The target, a LytR/AlgR family response regulator transcription factor from Shouchella, posed a problem of mixed chemistry. Its binding site lay mostly on β-strands, where acidic and other polar side chains sat among hydrophobic ones, so a binder had to cover greasy patches without stranding the neighboring charges away from water. All structures and binding effects described here, however plausible, were computed rather than measured.

Target sequence: MKIHVSKNRLFVIKRNQMVVISLNELLYIERIGSRSLIQTCTRMVEVNLSLKQISETLPNNFVRSHKSFIINKERIIEINTLNTNTVECVFEGDKSALLTKNNVDILFS

Starting binder, a 66-residue minibinder of three helices: DRRRLRERLRDLVRDWLGEDSDPDAFERLFRRAIALYRELFPDEAPDEAAIRQALLRMMRRARRAR

Computed backbone of the complex, before any changes:
């Protein structure tokens, strides 16, 4: 399985299929076990690539916010403190991702 | 059983809200929630992403100014 980014679209290339995801619609990518789950406004797409591998293909509005998340900082609706070390980033559809507080300054860059 | 799962998860979140200094505290909560799911539904694979979202939603509701 490979990924490719071109003209604001992420292409997920599988054996018999290519899934096309608009980067504008991509909210966050979540690591679960050996899988990465790409969450958009309308769908979730599973890939077997690491967050590091995916991040290397994405433009700089996508940030590694946490060991388990890449977020689209342009789609964040709300930010809440969870504890002394962790922040919640809320997206549309009542969906959330995590941000380690050491990385909070990345959101303002 | 889904109601029982939701009630047990809500209790875990309430206990977690008093635990704020450990950098891995949420990860431990998440793992406990997965274990609880497996206990209540031993023949089903847990949807871990859905469990994480449920925990975060419950934490938002628990805060007074959400």

Each variant was compared with the parent, the best design up to that point. Mutations always refer to the binder.

## Variant 1: the first loop

Ser21→Gly + Pro23→Glu changed a serine that grazed target Thr84 and Asn85 and a proline that rested on Asn85. As a result, predicted affinity increased, and this became the parent. Gly21 made a backbone hydrogen bond to target Asn85, while Glu23 kept the proline's contact. A more flexible loop may have settled better against the target.

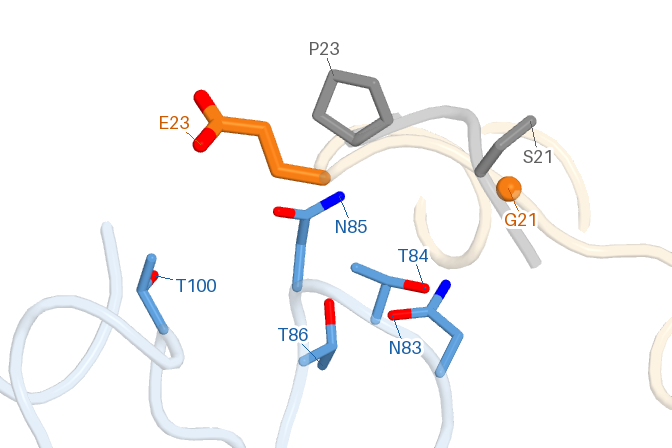
Ser21→Gly + Pro23→Glu near target Thr84 and Asn85, with old side chains in gray, new ones in orange and target residues in blue. Throughout, dashed lines are the polar contacts of just the one model drawn; some don't hold up in repeat predictions, and the text doesn't count them.

## Variant 2: two arginines

Arg52→Gln + Arg60→Ala removed two charges from helix 3. Arg52 had paired with target Glu30 and lain against Phe69, and Arg60 had bridged target Glu88 and Asp94. There was reason to expect much weaker binding. No reliable binding geometry emerged, plausibly because acidic target groups had lost their partners.

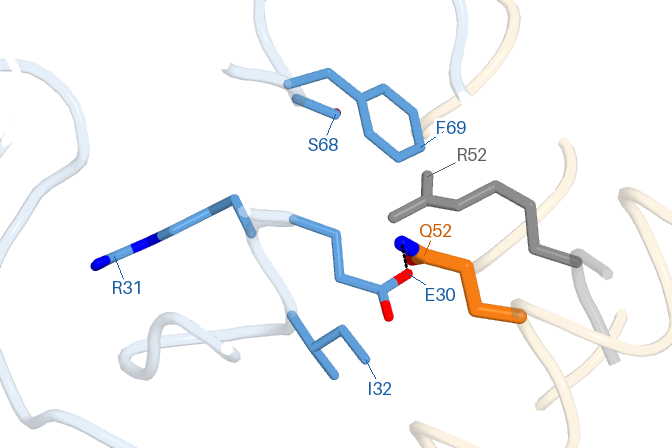
Arg52→Gln beside target Glu30, Ile32 and Phe69.

## Variant 3: the N-terminus and helix 2

Asp1→Asn + Ile34→Val altered residues with no lasting target contact. Here predicted binding stayed steady, and the parent was kept. Both replacements were conservative, and neither reached the target.

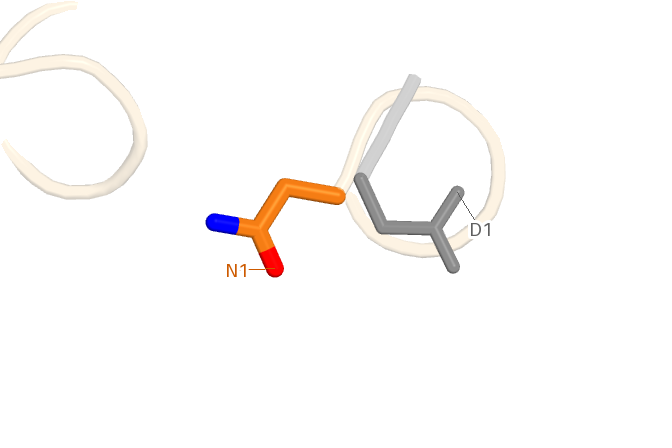
Asp1→Asn, with no target residue near enough to show.

## Variant 4: the middle of helix 3

Leu56→Phe + Arg57→Asp replaced a leucine lying on target Ser96 and Leu98 and an arginine against target Asp94. As a result, computed affinity fell sharply. Phe56 also reached target Phe69, Asp57 made no contact, and the binder shifted. The ring may have been too bulky, or Asp94 may have repelled the new carboxylate.

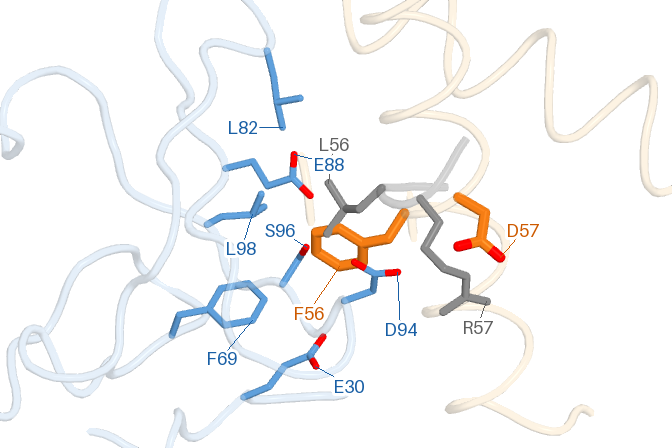
Leu56→Phe + Arg57→Asp among target Phe69, Asp94, Ser96 and Leu98.

## Variant 5: all three helices

Val13→Gly + Trp16→Phe + Arg32→Leu + Arg63→Ala involved two interface residues: Trp16 covered target Leu82 and Asn83, and Arg63 touched target Asn80 and paired with Glu88. There was reason to expect stronger binding, and all four were carried forward. Phe16 kept the tryptophan's contacts and added target Thr86, while the other three made none. The smaller ring may have fitted better, though its effect was not isolated. The Arg63 salt bridge appeared dispensable.

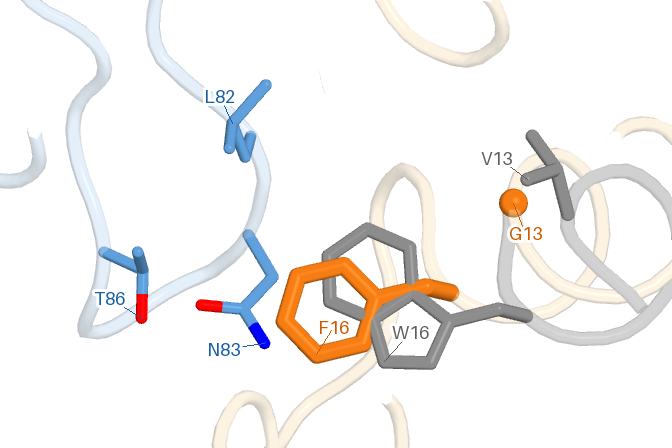
Trp16→Phe + Val13→Gly near target Leu82, Asn83 and Thr86.

## Variant 6: positions 53 and 57

Gln53→Lys + Arg57→Lys replaced a glutamine hydrogen-bonded to target Tyr28 and the Ser96 backbone, along with the arginine beside target Asp94. Here the mutations lowered predicted binding greatly. Lys57 formed a salt bridge with Asp94, but Lys53 lost contact. An amide both donates and accepts hydrogen bonds, whereas lysine only donates, which may explain the loss.

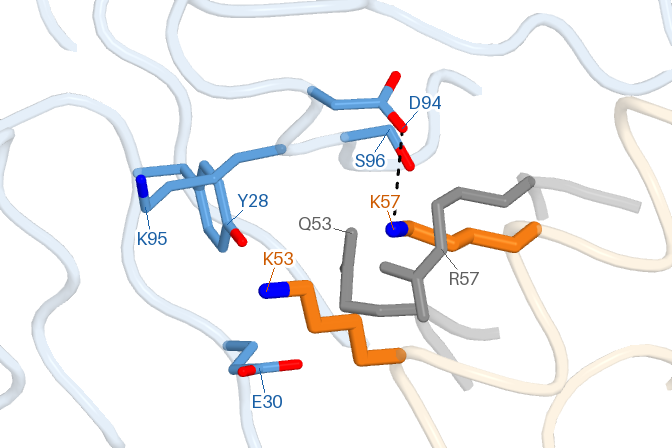
Gln53→Lys + Arg57→Lys near target Tyr28, Asp94 and Ser96.

## Variant 7: four scattered positions

Phe16→Tyr + Glu19→Pro + Glu48→His + Arg64→Lys altered the ring on target Leu82, Asn83 and Thr86, a glutamate grazing target Thr84, another on Ile32, and an arginine paired with Glu78. As a result, modelled affinity decreased. Pro19 hydrogen-bonded to Thr84 through its backbone and His48 stayed on Ile32, but Tyr16 and Lys64 disengaged. Either loss could have mattered, and tyrosine's hydroxyl may have been hard to bury.

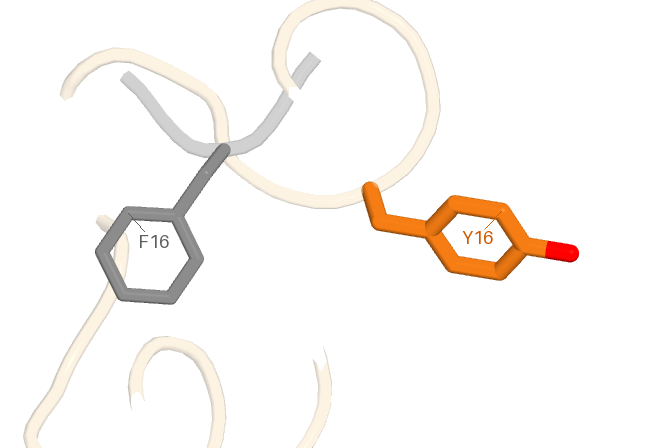
Phe16→Tyr, with the old binder laid onto the new pose and no target residue near enough to show.

## Variant 8: two salt bridges

Asp24→Glu + Arg60→Gln changed the partner of target Lys67 and the partner of target Glu88 and Asp94. There was reason to expect far weaker binding. The model could not place the binder with confidence. Since position 24 kept its charge, suspicion fell on losing Arg60, as in variant 2.

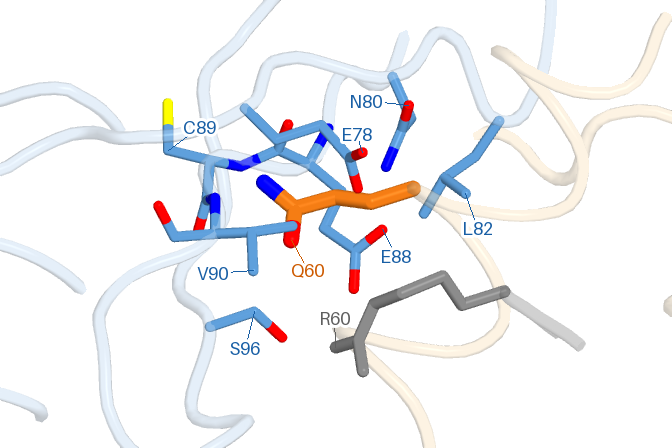
Arg60→Gln near target Glu88, Val90 and Ser96, with the variant laid onto the parent's pose.

## Variant 9: two hydrophobic residues

Leu17→Val + Met58→Ala shortened a leucine that brushed target Leu82 and a methionine outside the interface. Here the pair raised predicted binding and gave a new parent. Val17 lightly touched target Leu82 and Asn83, Ala58 touched neither these nor the rest of the target, and binder Arg52 gained contact with target Ile32. Such small changes did not clearly explain the gain.

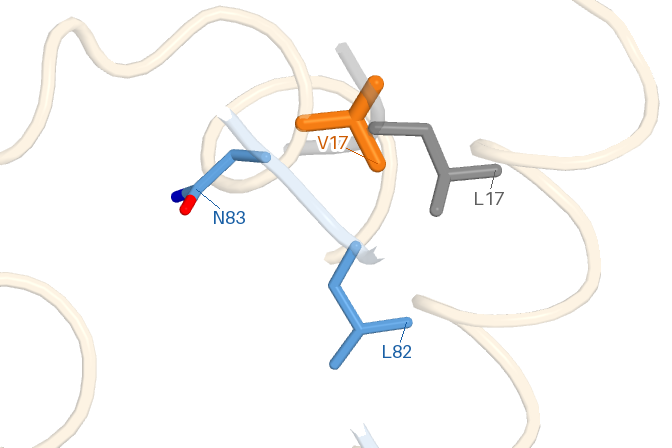
Leu17→Val beside target Leu82 and Asn83.

## Variant 10: positions 35 and 52

Ala35→Gly + Arg52→Gln changed a noncontacting alanine and the arginine that engaged target Glu30, Ile32, Phe69 and the Arg31 backbone. Predicted affinity held, and the parent stayed. Gln52 kept only Phe69, while binder Phe26 gained target His66, Ser68 and Phe69, perhaps compensating. This tolerance pointed again to Arg60 as the main loss in variant 2, although the parents differed.

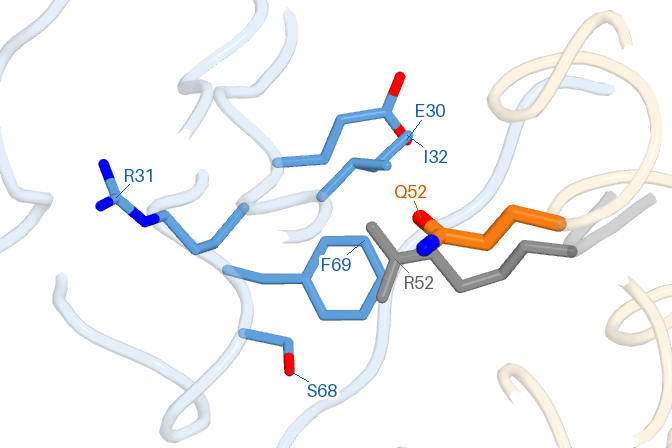
Arg52→Gln near target Glu30, Arg31, Ile32 and Phe69.

## Variant 11: two charge reversals

Arg6→Glu + Arg61→Asp replaced arginines that had no stable target contact. There was reason to expect stronger binding, and both were carried forward. Neither acid touched the target, but binder Phe26 gained target Phe69 and binder Glu48 paired with target Arg35, while the Gly21 hydrogen bond and the contacts from Leu56 and Arg60 to target Ser96 lapsed. The effect was presumably indirect, perhaps through less repulsion within an arginine-rich binder.

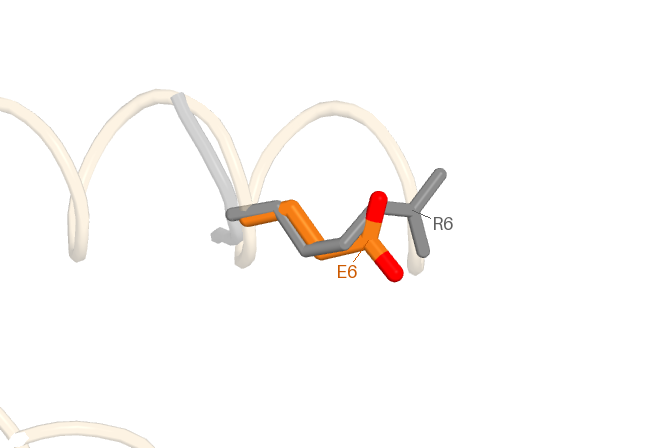
Arg6→Glu, with no target residue within close range.

## Variant 12: positions 52 and 63

Arg52→Val + Ala63→Ile changed the partner of target Glu30 and an alanine now resting on target Leu82. Here predicted binding dropped steeply. Val52 merely lay against Glu30, Ile63 stayed on Leu82, and binder Phe26 lost target Phe69. Since glutamine had been tolerated at 52, lost charge alone seemed an insufficient reason. A nonpolar group beside a carboxylate, or two β-branched residues straining the helix, may have been responsible.

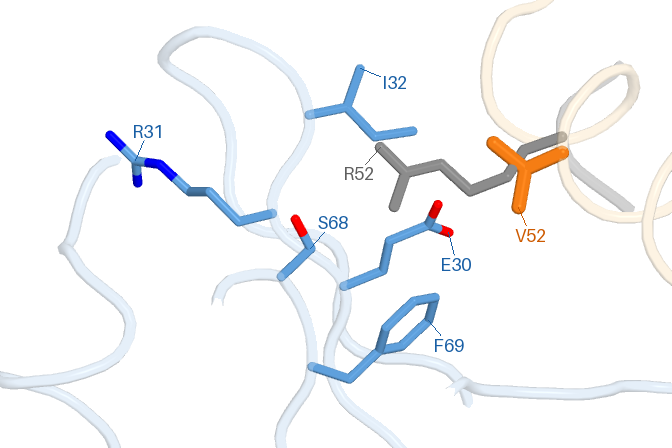
Arg52→Val near target Glu30, Ile32 and Phe69.

## Variant 13: across the interface

Val17→Ala + Phe26→Asn + Gln53→Met + Arg57→Lys replaced the ring on target Phe69 and Leu98, the amide bonded to target Tyr28 and Ser96, and two light contacts, with Leu82 and Asn83 at position 17 and Asp94 at 57. As a result, computed affinity decreased greatly. No dependable pose was found. Losing aromatic packing and hydrogen bonds together was a likely cause.

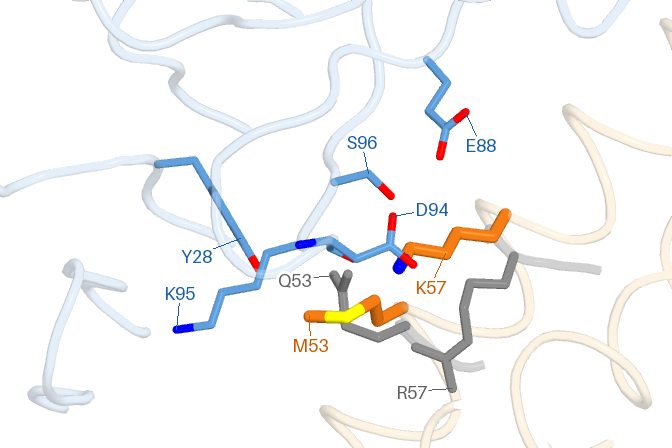
Gln53→Met + Arg57→Lys near target Tyr28, Asp94 and Ser96, with the variant laid onto the parent's pose.

## Variant 14: positions 31 and 49

Arg31→Gly + Ala49→Ile changed an arginine skimming target Ile32 and Gly33 and an alanine skimming target Glu30, Ile32, Leu37 and Gln39. There was reason to expect neither stronger nor weaker binding, so the parent remained. Gly31 made no contact and Ile49 packed against Leu37, probably too peripherally to matter much.

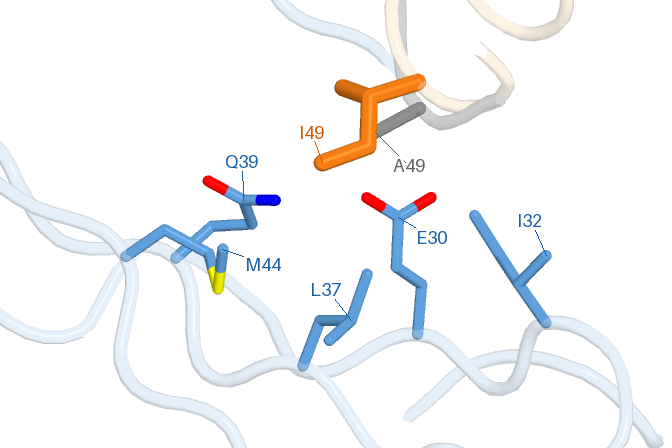
Ala49→Ile near target Ile32, Leu37 and Gln39.

## Variant 15: positions 14 and 56

Arg14→Glu + Leu56→Ile changed a noncontacting arginine and the leucine on target Leu98. Here the mutations kept predicted binding steady and were not adopted. Ile56 touched target Glu88, Ser96 and Leu98, while binder Phe26 lost target Phe69. The isomer apparently fitted but only redistributed the packing.

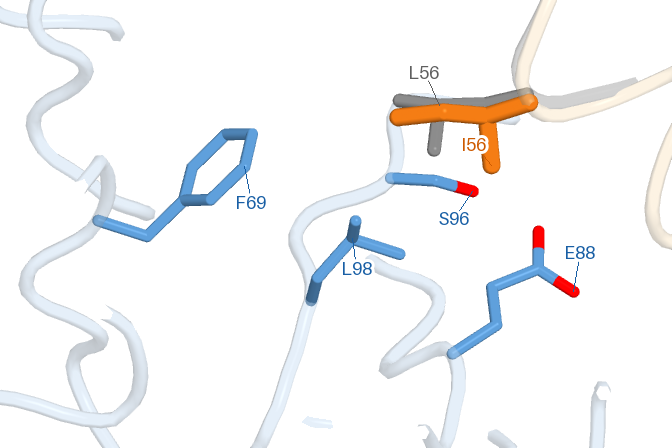
Leu56→Ile among target Phe69, Glu88, Ser96 and Leu98.

## Variant 16: positions 4 and 56

Arg4→Glu + Leu56→Ile paired the same swap over target Leu98 with a change at another arginine outside the interface. Modelled affinity held, leaving the parent in place. Ile56 made the same contacts, and binder Phe26 again left target Phe69. Both variants suggested that removing positive charge was not automatically helpful.

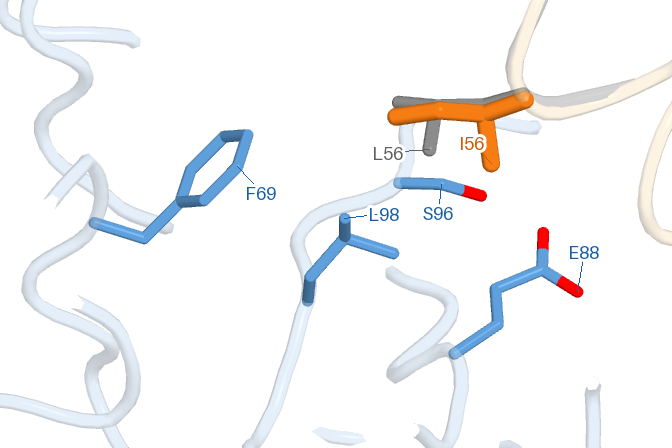
Leu56→Ile beside target Glu88, Ser96 and Leu98.

## Variant 17: two acidic residues

Asp20→Thr + Glu48→Asp changed an aspartate hydrogen-bonded to target Thr84 and a glutamate engaging target Ile32 and Arg35. There was reason to expect little change in binding, and the parent was retained. Thr20 made a backbone hydrogen bond to target Asn85, and Asp48 kept both contacts, so the exchanges looked roughly even.

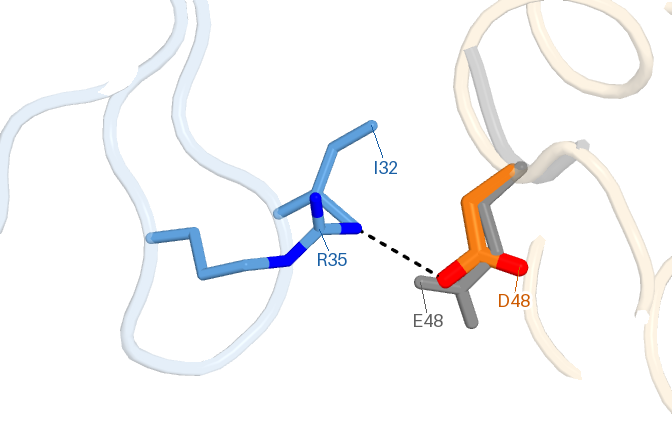
Glu48→Asp beside target Ile32 and Arg35.

## Variant 18: positions 20 and 52

Asp20→Leu + Arg52→Tyr replaced the partners of target Thr84 and Glu30. Here the pair lowered predicted binding severely. Leu20 engaged target Thr86, and Tyr52 covered target Glu30, Arg31, Ile32 and Phe69 without a salt bridge, while binder Phe16 lost target Leu82 and Asn83. Leucine may have dislodged Phe16, or tyrosine may have buried Glu30 unpaired.

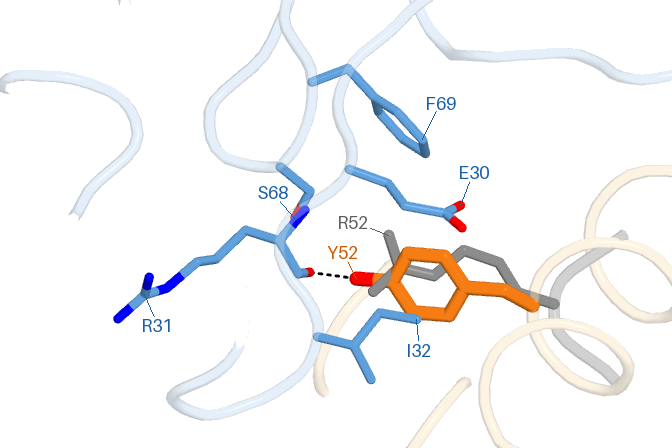
Arg52→Tyr among target Glu30, Arg31, Ile32 and Phe69.

## Variant 19: positions 17 and 27

Val17→Ser + Glu27→Asp changed residues that lightly touched target Leu82 and Asn83, and target Ser68, respectively. As a result, predicted affinity decreased. Ser17 kept its faint contacts and Asp27 paired with target Lys67, but binder Phe26 lost target Phe69 and binder Glu48 lost target Arg35. Valine may have supported the binder's packing in a way serine could not.

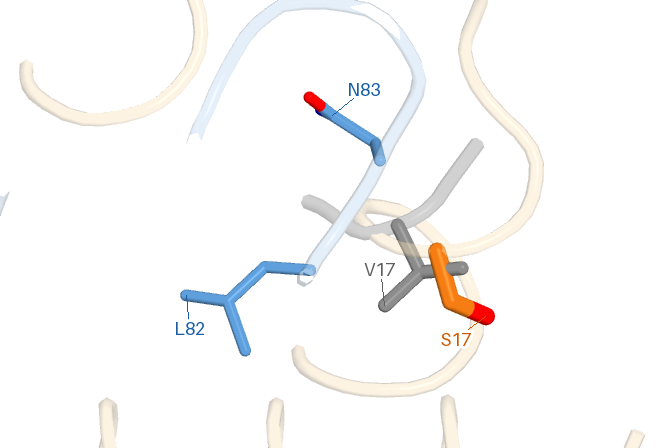
Val17→Ser beside target Leu82 and Asn83.

## The final design

The best design was variant 11, which accumulated the mutations of variants 1, 5, 9 and 11. It had a confidently modelled interface and was predicted to bind far better than the start.

Final sequence: DRRRLEERLRDLGRDFVGEDGDEDAFERLFRLAIALYRELFPDEAPDEAAIRQALLRAMRDAARAR

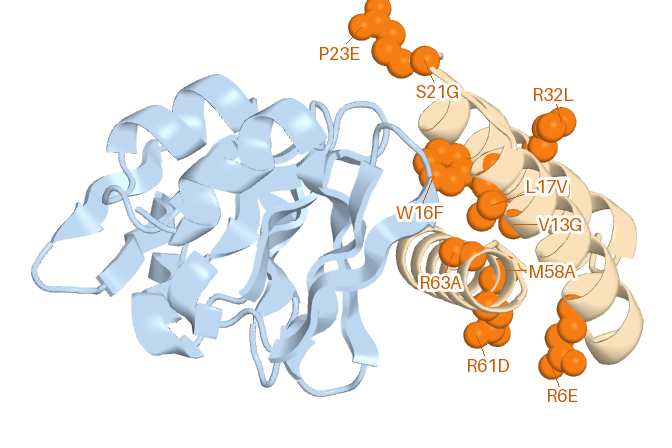
The final complex, with the target in pale blue, the binder in pale orange and side chains differing from the start as orange spheres.

Because mutations always came in groups, each positional preference was an inference. The predictions favored arginine at binder position 60, facing target Glu88 and Asp94, and glutamine at 53, bonding to target Tyr28 and the Ser96 backbone. Arg57 was worth keeping too, as every variant that changed it fared badly. Position 52, beside target Glu30, suited arginine and tolerated glutamine.

For packing, they favored Phe16 on target Leu82 and Asn83 with Val17 alongside, Phe26 on target Phe69 and Leu98, and leucine or isoleucine at 56 over Leu98. At the rim, binder Asp24, Glu48 and Arg64 paired with target Lys67, Arg35 and Glu78. The predictions argued against neutralizing position 60, placing valine or tyrosine at 52, a ring at 56 or an acid at 57, and adding a hydroxyl at 16 or 17.